Q: The target is an organic hydroperoxide resistance transcriptional regulator from Rhodobacterales.

Target sequence: MTQAPDPSAPLPGAAATEPDAPLAATEALLCFNLYAASHAFIRLYAPYLERLSLTYPQFLVLLLLHEKDGQGVGEIGRALSMETNTLSPLLKRMQGAGLLDRVRSQADERRVEIRLTEVGRTRATEAAEVPGCIARDGGMTEERYHQSLATLRALRREIAETEARAQSRVEGDQR

Starting nanobody, numbered sequentially: QVQLQESGGGLVQPGGSLRLSCAASGTISRFYAMGWYRQAPGKERELVASISASGNTHYAESVEGRFTISRDNVKNTLYLQMNSLKPEDTAMYYCRDMLFDSWGQGTQVTVSS

Backbone model:
């Protein structure tokens, strides 16, 4: 039985799912959507990281060292976009938890390398499995993952270039 | 989607050797960790060995010194060299892409007693 369309009724289906205007001004802002998406993504990790007794930043440090152990504090900070004053207390807490040590480089005694302990190596291996659990639960395809990653990496480059230009102007003005 | 296909399993005497291979189709797999897992009858699947994209390895205590994980990022292939095999190593062996949680179909390793 087919029903004739009511000329005053809204179109079925798709129109009910597309709002005509943002519900809030922040929904139009790229900065807010990045903020909200980042926090939502990190919350997805929370149950897995709680079982490992890790915070999200500690998890990221373990992933870096799992990929390549013996990195300097500067290398880790650049990889995580963290300033030294944020990263150093984080590393001290992880050292206190027995996950890593600070080791003076044999090649350069001024360089301090961050190395996993045996407990830390095991924890880092466990941490390396966590992204797969999120992907399994979330159902994101490899293609969608690549597209999203490429977009985010390009945006991060653009923001970093903008920051560098702004800093150069500030330093130039202070001379 | 990442596609994984294991090969190289079989029947072997205790003390023998096998080399497992896993061909991976996804490009991002070569930039993240991969692993070999095994499941014996009536037991849970367990990690045997893992390897990072740059070659850092981790082994279960039960296989350390006997098994060697390696990868060829040009061929996008993961390997497990298994030496000094024991009856306790009898299991279905699975390759895993840890970023997308993709698994192969498995290859049977049977160490006869």
């Amino acid at each position: 039985m087919t029903q004739a369309p009511d000329p005053s009724a809204p179109l079925p289906g798709a129109a009910a799912t597309e709002p005509d205007a943002p519900l809030a001004a922040t929904e139009a802002l790229l900065c807010f959507n990045l903020y909200a998406a980042s926090h939502a993504f990190i919350r997805l990790y929370a149950p897995y990281l709680e079982r490992l007794s890790l915070t999200y930043p500690q998890f990221l440090v373990l992933l870096l060292l799992h990929e390549k152990d013996g990195q300097g504090v500067g290398e880790i900070g650049r990889a995580l976009s963290m300033e030294t004053n944020t990263l150093s207390p984080l590393l001290k807490r992880m050292q206190g938890a027995g996950l890593l040590d600070r080791v003076r480089s044999q090649a350069d005694e001024r360089r301090v390398e961050i190395r996993l302990t045996e407990v830390g190596r095991t924890r880092a291996t466990e941490a390396a499995e966590v992204p797969g659990c999120i992907a399994r639960d979330g159902g994101m395809t490899e293609e969608r993952y690549h597209q999203s990653l490429a977009t985010l990496r390009a945006l991060r480059r653009e923001i970093a270039e903008t920051e560098a230009r702004a800093q150069s102007r500030v330093e130039g003005d202070q001379r | 989607q990442v596609q994984l296909q294991e090969s190289g399993g079989g029947l072997v005497q205790p003390g023998g050797s096998l080399r497992l291979s896993c061909a991976a189709s996804g490009t991002i797999s070569r930039f993240y960790a991969m692993g070999w897992y095994r499941q014996a009858p009536g037991k849970e699947r367990e990690l045997v060995a893992s390897i990072s994209a740059s070659g850092n390895t981790h082994y279960a205590e039960s296989v350390e010194g006997r098994f060697t994980i390696s990868r060829d990022n040009v061929k996008n292939t993961l390997y497990l060299q298994m030496n000094s095999l024991k009856p306790e190593d009898t299991a279905m062996y699975y390759c895993r892409d840890m970023l997308f949680d993709s698994w192969g179909q498995g290859t049977q390793v049977t160490v006869s007693s």

A: Every structure and outcome here is a computed prediction, and none rests on a measured affinity.

Q: The first mutant is D101M. In the binder's CDR3, Asp101 rests against the target's Gly132 and forms a salt bridge with its Arg136. What does methionine do there?

A: Predicted binding is about unchanged, and the starting design remains the parent sequence, the best so far. Met101 lies against both target residues without the salt bridge, which suggests that this charge pair is dispensable.

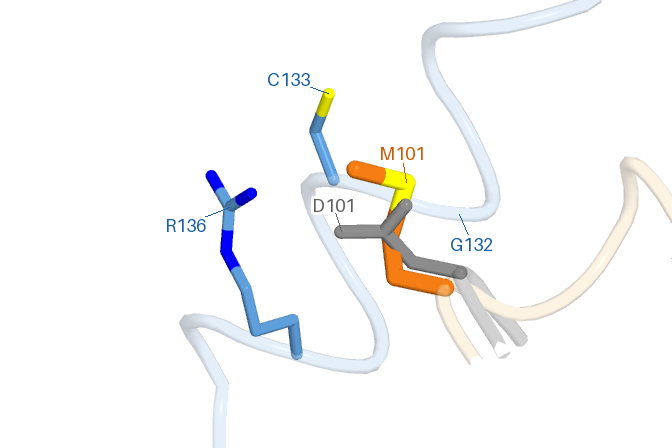
D101M near the target's Gly132 and Arg136, with the old side chain gray, the new one orange and target residues blue. Here and below, any dashes link polar atoms that lie close in one sampled model; the description keeps to bonds found in a majority of the models.

Q: What about I28V with A53Y? Ile28 in CDR1 contacts the target's Glu142, Tyr145 and His146, and the backbone of Ala53 in CDR2 hydrogen-bonds to its Glu67.

A: The pair is predicted to diminish binding sharply and is dropped. No reliable complex emerges. Valine may reach too little of the target's helix, or tyrosine may crowd Glu67, but the two effects cannot be separated.

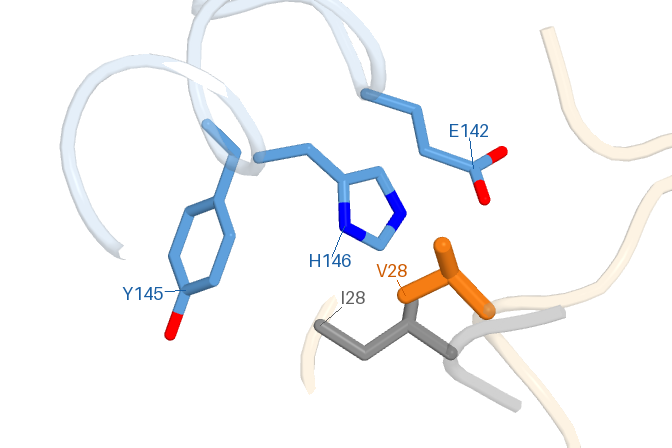
I28V overlaid on the parent's pose, beside the target's Glu142, Tyr145 and His146.

Q: Next come S50Y and F100L. Ser50 in CDR2 only grazes the target's His66 and Thr125, while Phe100 in CDR3 lies against its Glu142 and Tyr145.

A: This mutant is predicted to bind far worse, with no dependable pose, so the parent sequence stays. Tyrosine could be too bulky at 50, and leucine lacks the broad ring at 100. Either might be responsible.

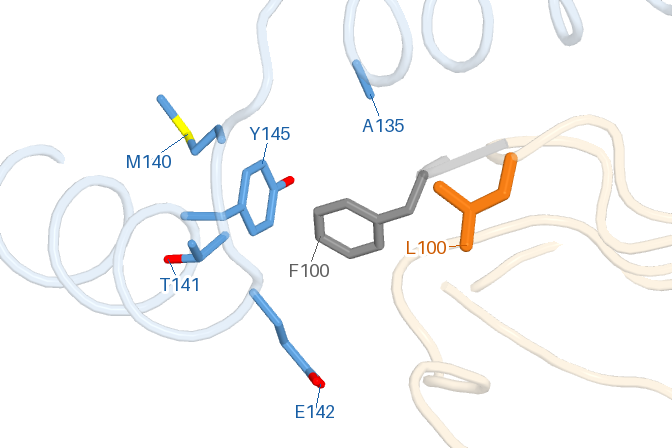
F100L with the target's Ala135, Glu142 and Tyr145.

Q: And A53S alone, where the binder's alanine holds the target's Glu67 only through its backbone?

A: That swap is predicted to boost binding, and it enters the parent sequence. Ser53 keeps the backbone hydrogen bond and adds another from its side chain. A small hydroxyl probably suits the glutamate because it supplies a donor with little extra bulk.

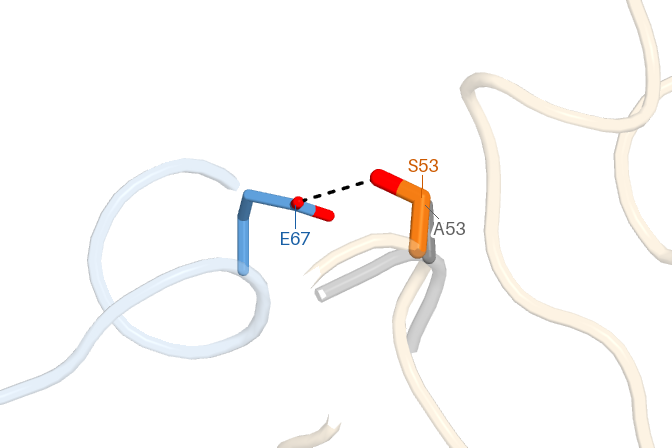
A53S beside the target's Glu67.

Q: Next door in CDR2, Ser54 makes a cluster of hydrogen bonds with the side chain and backbone of the target's Glu67. How does S54R fare?

A: It is predicted to bind worse and is set aside. Arg54 leans on Glu67 without those bonds and brings its positive charge near the target's Lys68. The binder's Ile28 also loses touch with the target's Tyr145 and His146. Losing serine's close bonding is a likely cost.

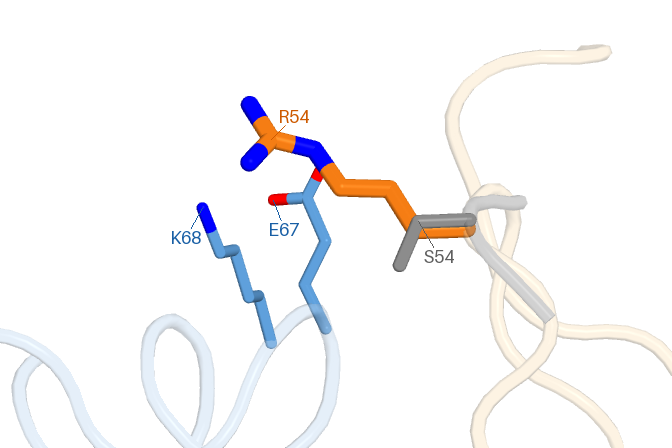
S54R with the target's Glu67 and Lys68.

Q: What about S53T? The binder's Ser53 bonds to the target's Glu67 through both backbone and side chain.

A: Threonine is predicted to diminish binding, so serine stays. Thr53 makes the same bonds, leaving the result unexplained by contacts. Its extra methyl branch may sit awkwardly in the loop.

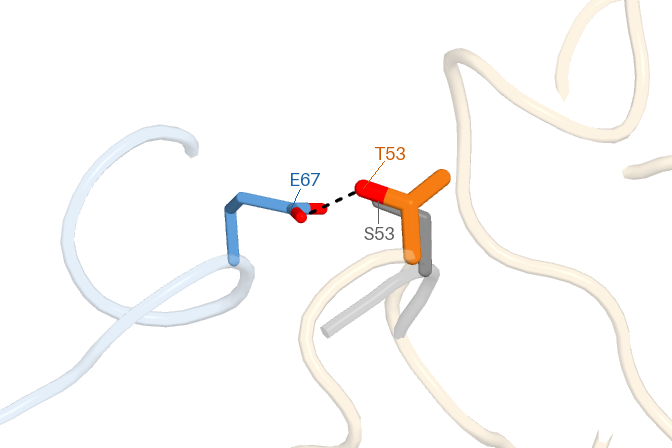
S53T next to the target's Glu67.

Q: Arg96 in CDR3 forms a salt bridge with the target's Glu129 but also sits near its like-charged Arg136. What follows from R96A?

A: The mutant is predicted to bind about equally well, and the parent sequence keeps arginine. Ala96 makes no lasting contact. Elsewhere, the binder's Met98 and Phe100 pick up the target's Ala128 and His146, respectively, while Ile28 loses some packing. Shedding the repulsion may offset losing the attraction.

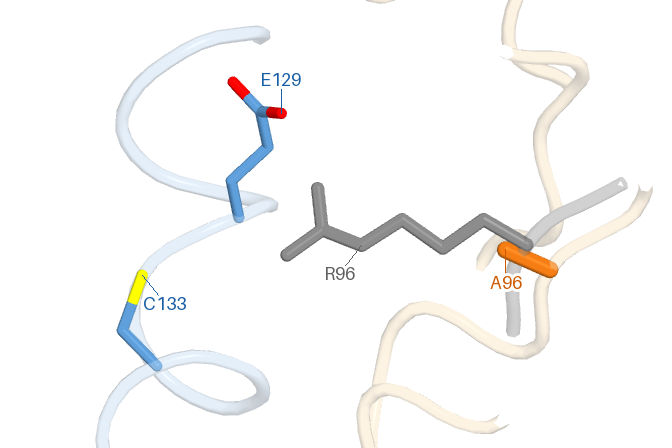
R96A near the target's Glu129 and Cys133.

Q: S50G removes the binder side chain that brushes the target's His66 and Thr125. What happens?

A: Binding is predicted to be much worse, no trustworthy pose is found, and the swap is discarded. Such faint contacts hardly explain so large a loss. Glycine may loosen the strand that leads into the CDR2 loop.

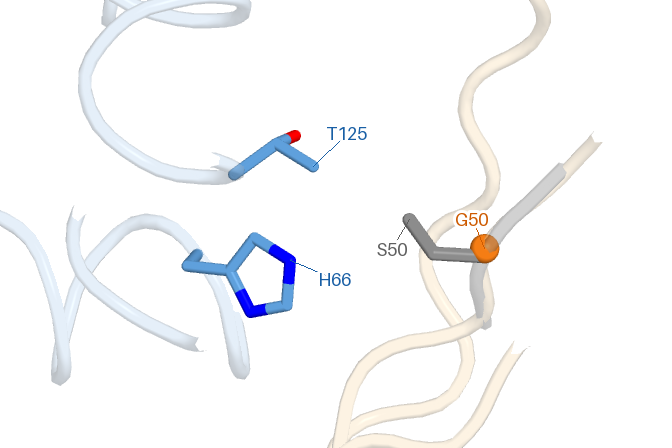
S50G overlaid on the parent's pose, with the target's His66 and Thr125.

Q: Leu99 in CDR3 sits against the target's Tyr145. How does L99K do?

A: It is predicted to diminish binding severely, leaving no convincing complex, so leucine stays. Lysine would put a charge where a hydrophobic side chain meets an aromatic ring, and partly burying that charge is probably costly.

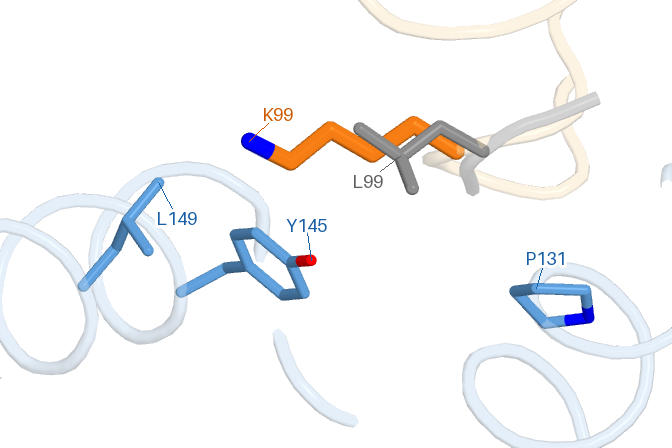
L99K overlaid on the parent's pose, near the target's Pro131, Tyr145 and Leu149.

Q: Now take M98F with D101G, both in CDR3. Met98 shares a backbone hydrogen bond with the target's Gly132, and Asp101 touches that glycine and pairs with the target's Arg136.

A: Together they are predicted to boost binding, and both join the parent sequence. Phe98 keeps the backbone bond and settles against the target's Ala128 and Glu129, while Gly101 scarcely reaches Gly132. The binder's Arg96 loses its salt bridge here, and Ser53 its backbone bond. The ring may cover the helix better, or glycine may let the loop relax, but neither swap can be credited alone.

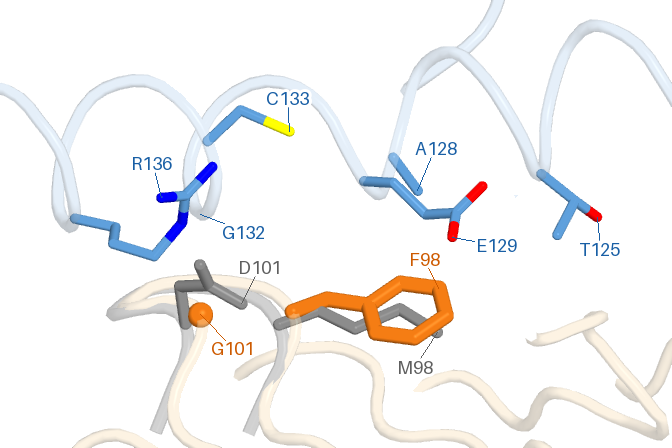
M98F and D101G with the target's Ala128, Glu129, Gly132 and Arg136.

Q: What about S52R with H58E in CDR2? Ser52 nestles against the target's His66 and Glu67, bonding to the latter's backbone, and His58 lightly touches its Arg121 and Thr125.

A: The mutant is predicted to bind far worse and is rejected. Although each new charge has an opposite one nearby, no reliable pose results. Arginine may be too large for serine's place, though the glutamate could also be at fault.

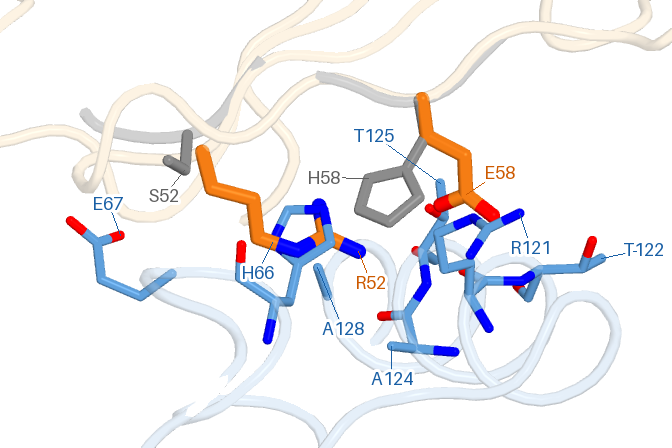
S52R and H58E overlaid on the parent's pose, with the target's His66, Glu67, Arg121 and Thr125.

Q: The binder's Ser50 still only skims the target's His66 and Thr125. What does S50N do?

A: Asparagine is predicted to boost binding and is adopted into the parent sequence. Asn50 hydrogen-bonds to both residues and rests against Thr125. Its amide seems just long enough to bridge two target helices that serine hardly reaches.

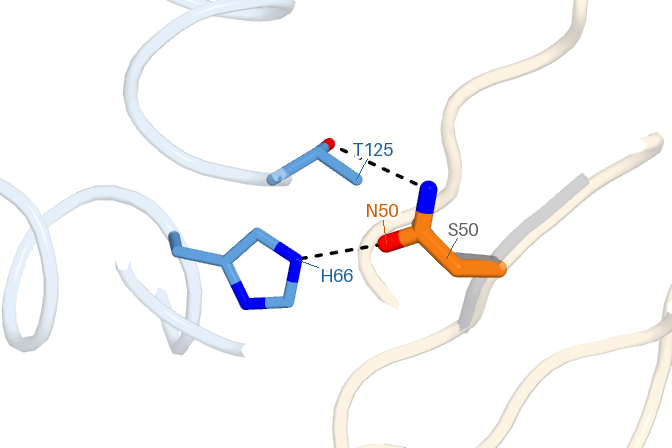
S50N with the target's His66 and Thr125.

Q: And S53N, where the binder's serine now holds the target's Glu67 by its side chain alone?

A: This one is predicted to bind worse, so Ser53 remains. Asn53 bonds to Glu67 only through its backbone, although the binder's Phe100 gains contact with the target's Ala135. With alanine and threonine also trailing serine, the position appears to favor a small, unbranched hydroxyl side chain.

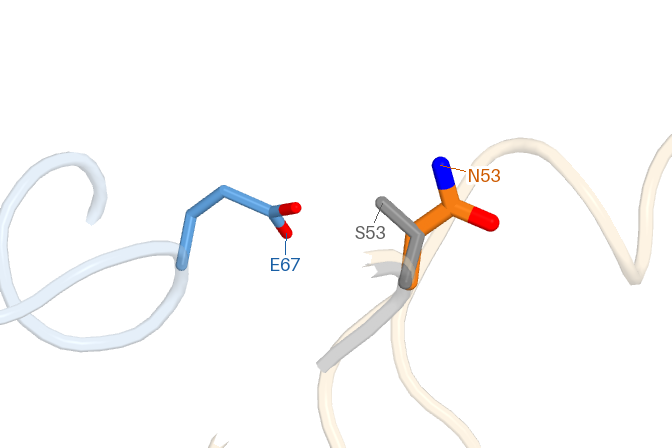
S53N beside the target's Glu67.

Q: Consider S52F with F100K. The binder's Ser52 touches the target's His66 and bonds to its Glu67 backbone, and Phe100 lies on its Glu142 and Tyr145.

A: A large drop in binding is predicted, and neither swap is kept. Phe52 still touches both neighbors but loses the hydrogen bond, and Lys100 contacts Glu142 without Tyr145. The binder's Asn50 lets go of Thr125, and Ser53 of Glu67. New CDR1 contacts with the target's Pro131 and His146 evidently fail to compensate. Both the CDR2 bonding and the aromatic packing suffer, so either swap could matter.

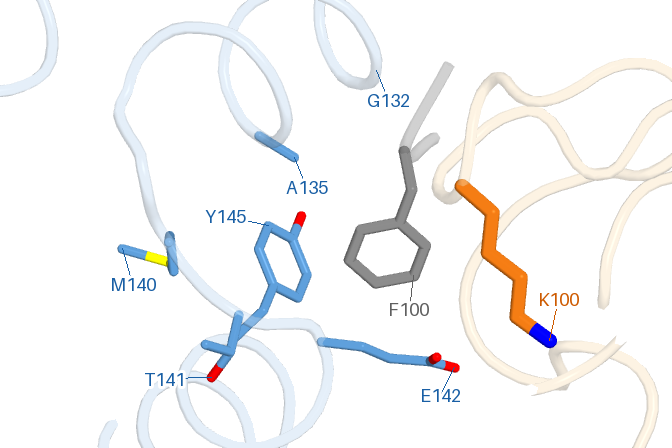
F100K with the target's Ala135, Glu142 and Tyr145.

Q: How does S54R fare in the current parent sequence, where Ser54 still has its cluster of bonds to the target's Glu67?

A: Again it is predicted to diminish binding and is left out. This time Arg54 does form a salt bridge with Glu67, but it also lies against the target's positive Lys68, and the binder's Asn50 loses its packing against Thr125. Even a salt bridge seems a poor trade for serine's hydrogen bonds.

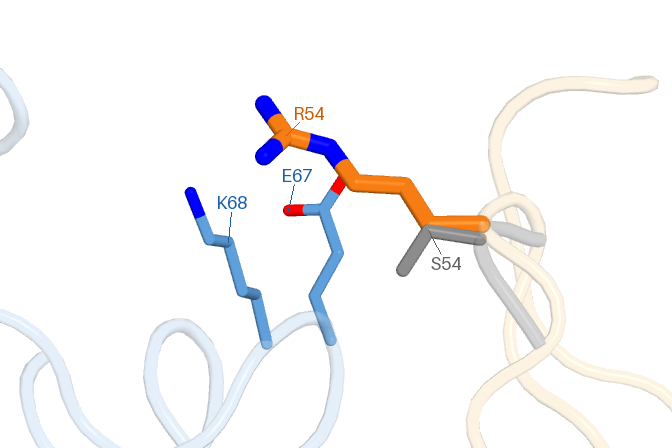
S54R alongside the target's Glu67 and Lys68.

Q: What about G26A with N50S? Gly26 in CDR1 just brushes the target's Glu142, and Asn50 bonds to its His66 and Thr125.

A: The pair is predicted to bind much worse, so the parent sequence stands. Ala26 has no persistent contact, and Ser50 gives up both hydrogen bonds, while the binder's Tyr32 gains the target's Pro131. Undoing the earlier gain at 50 probably explains part of the loss, and alanine may also constrain CDR1.

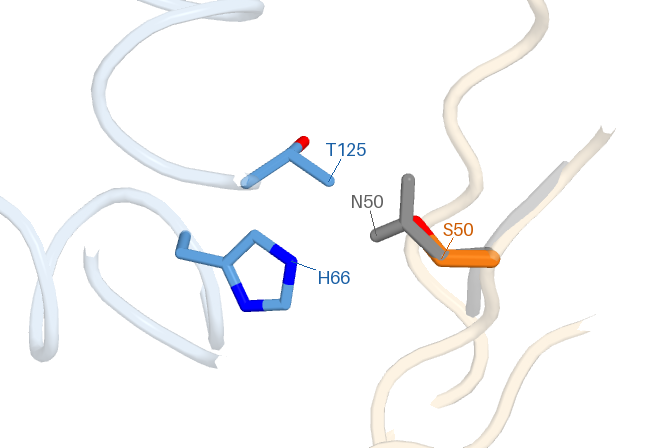
N50S with the target's His66 and Thr125.

Q: Then there is Y32I with H58E. Tyr32 in CDR1 lies on the target's Ala128 and hydrogen-bonds to its backbone, while His58 rests against its Arg121 and Thr122.

A: These swaps are predicted to diminish binding greatly, yield no dependable complex and are dropped. Isoleucine cannot make tyrosine's hydrogen bond. H58E features in two heavy losses, but always with another swap, so its own effect is uncertain.

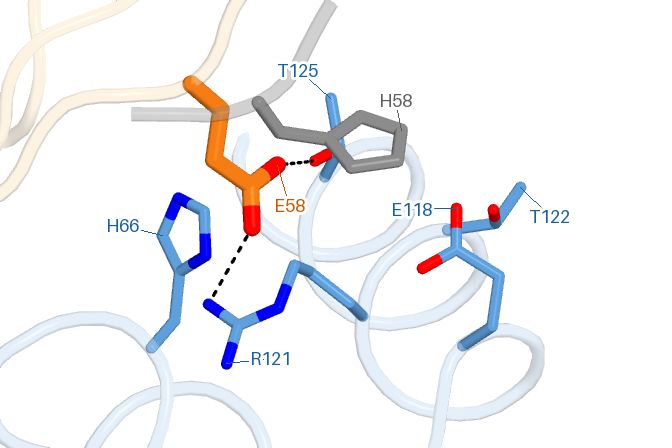
H58E near the target's Arg121, Thr122 and Thr125.

Q: Which design comes out best overall?

A: The one carrying S50N, A53S, M98F and D101G, which is predicted to bind far better than the start and has a confidently modelled interface.

Final sequence: QVQLQESGGGLVQPGGSLRLSCAASGTISRFYAMGWYRQAPGKERELVANISSSGNTHYAESVEGRFTISRDNVKNTLYLQMNSLKPEDTAMYYCRDFLFGSWGQGTQVTVSS

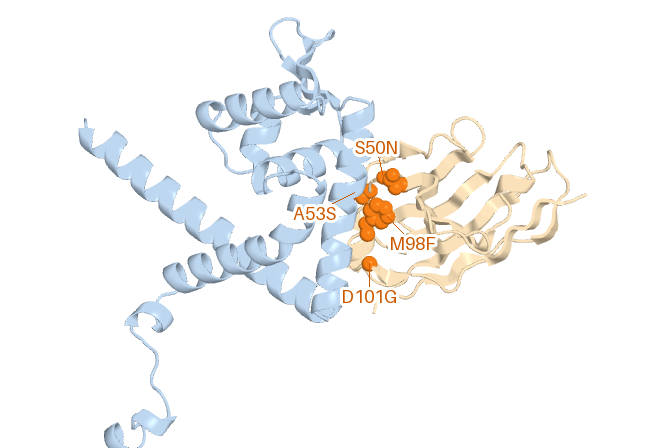
The whole final complex, with the target pale blue, the binder pale orange and side chains that differ from the start as orange spheres.

Q: What does this target want from a binder?

A: The predictions favor compact, neutral hydrogen-bonding side chains in CDR2: serines at 52, 53 and 54 around the target's Glu67, and asparagine at 50 bridging its His66 and Thr125. They also favor hydrophobic and aromatic packing along the target's helices, with the binder's Tyr32 and Phe98 at Ala128, and Ile28, Leu99 and Phe100 at Tyr145. Of those five, only Leu99 is tested by a single swap, and Phe98 arrives together with Gly101.

The salt bridges from binder positions 96 and 101 appear optional. The swaps to avoid, on these predictions, are glycine at 50, threonine or asparagine at 53, arginine at 54 and lysine at 99. Bulky residues at 50, 52 or 53, replacements for Phe100 and glutamate at 58 look risky too, though that evidence comes only from paired swaps.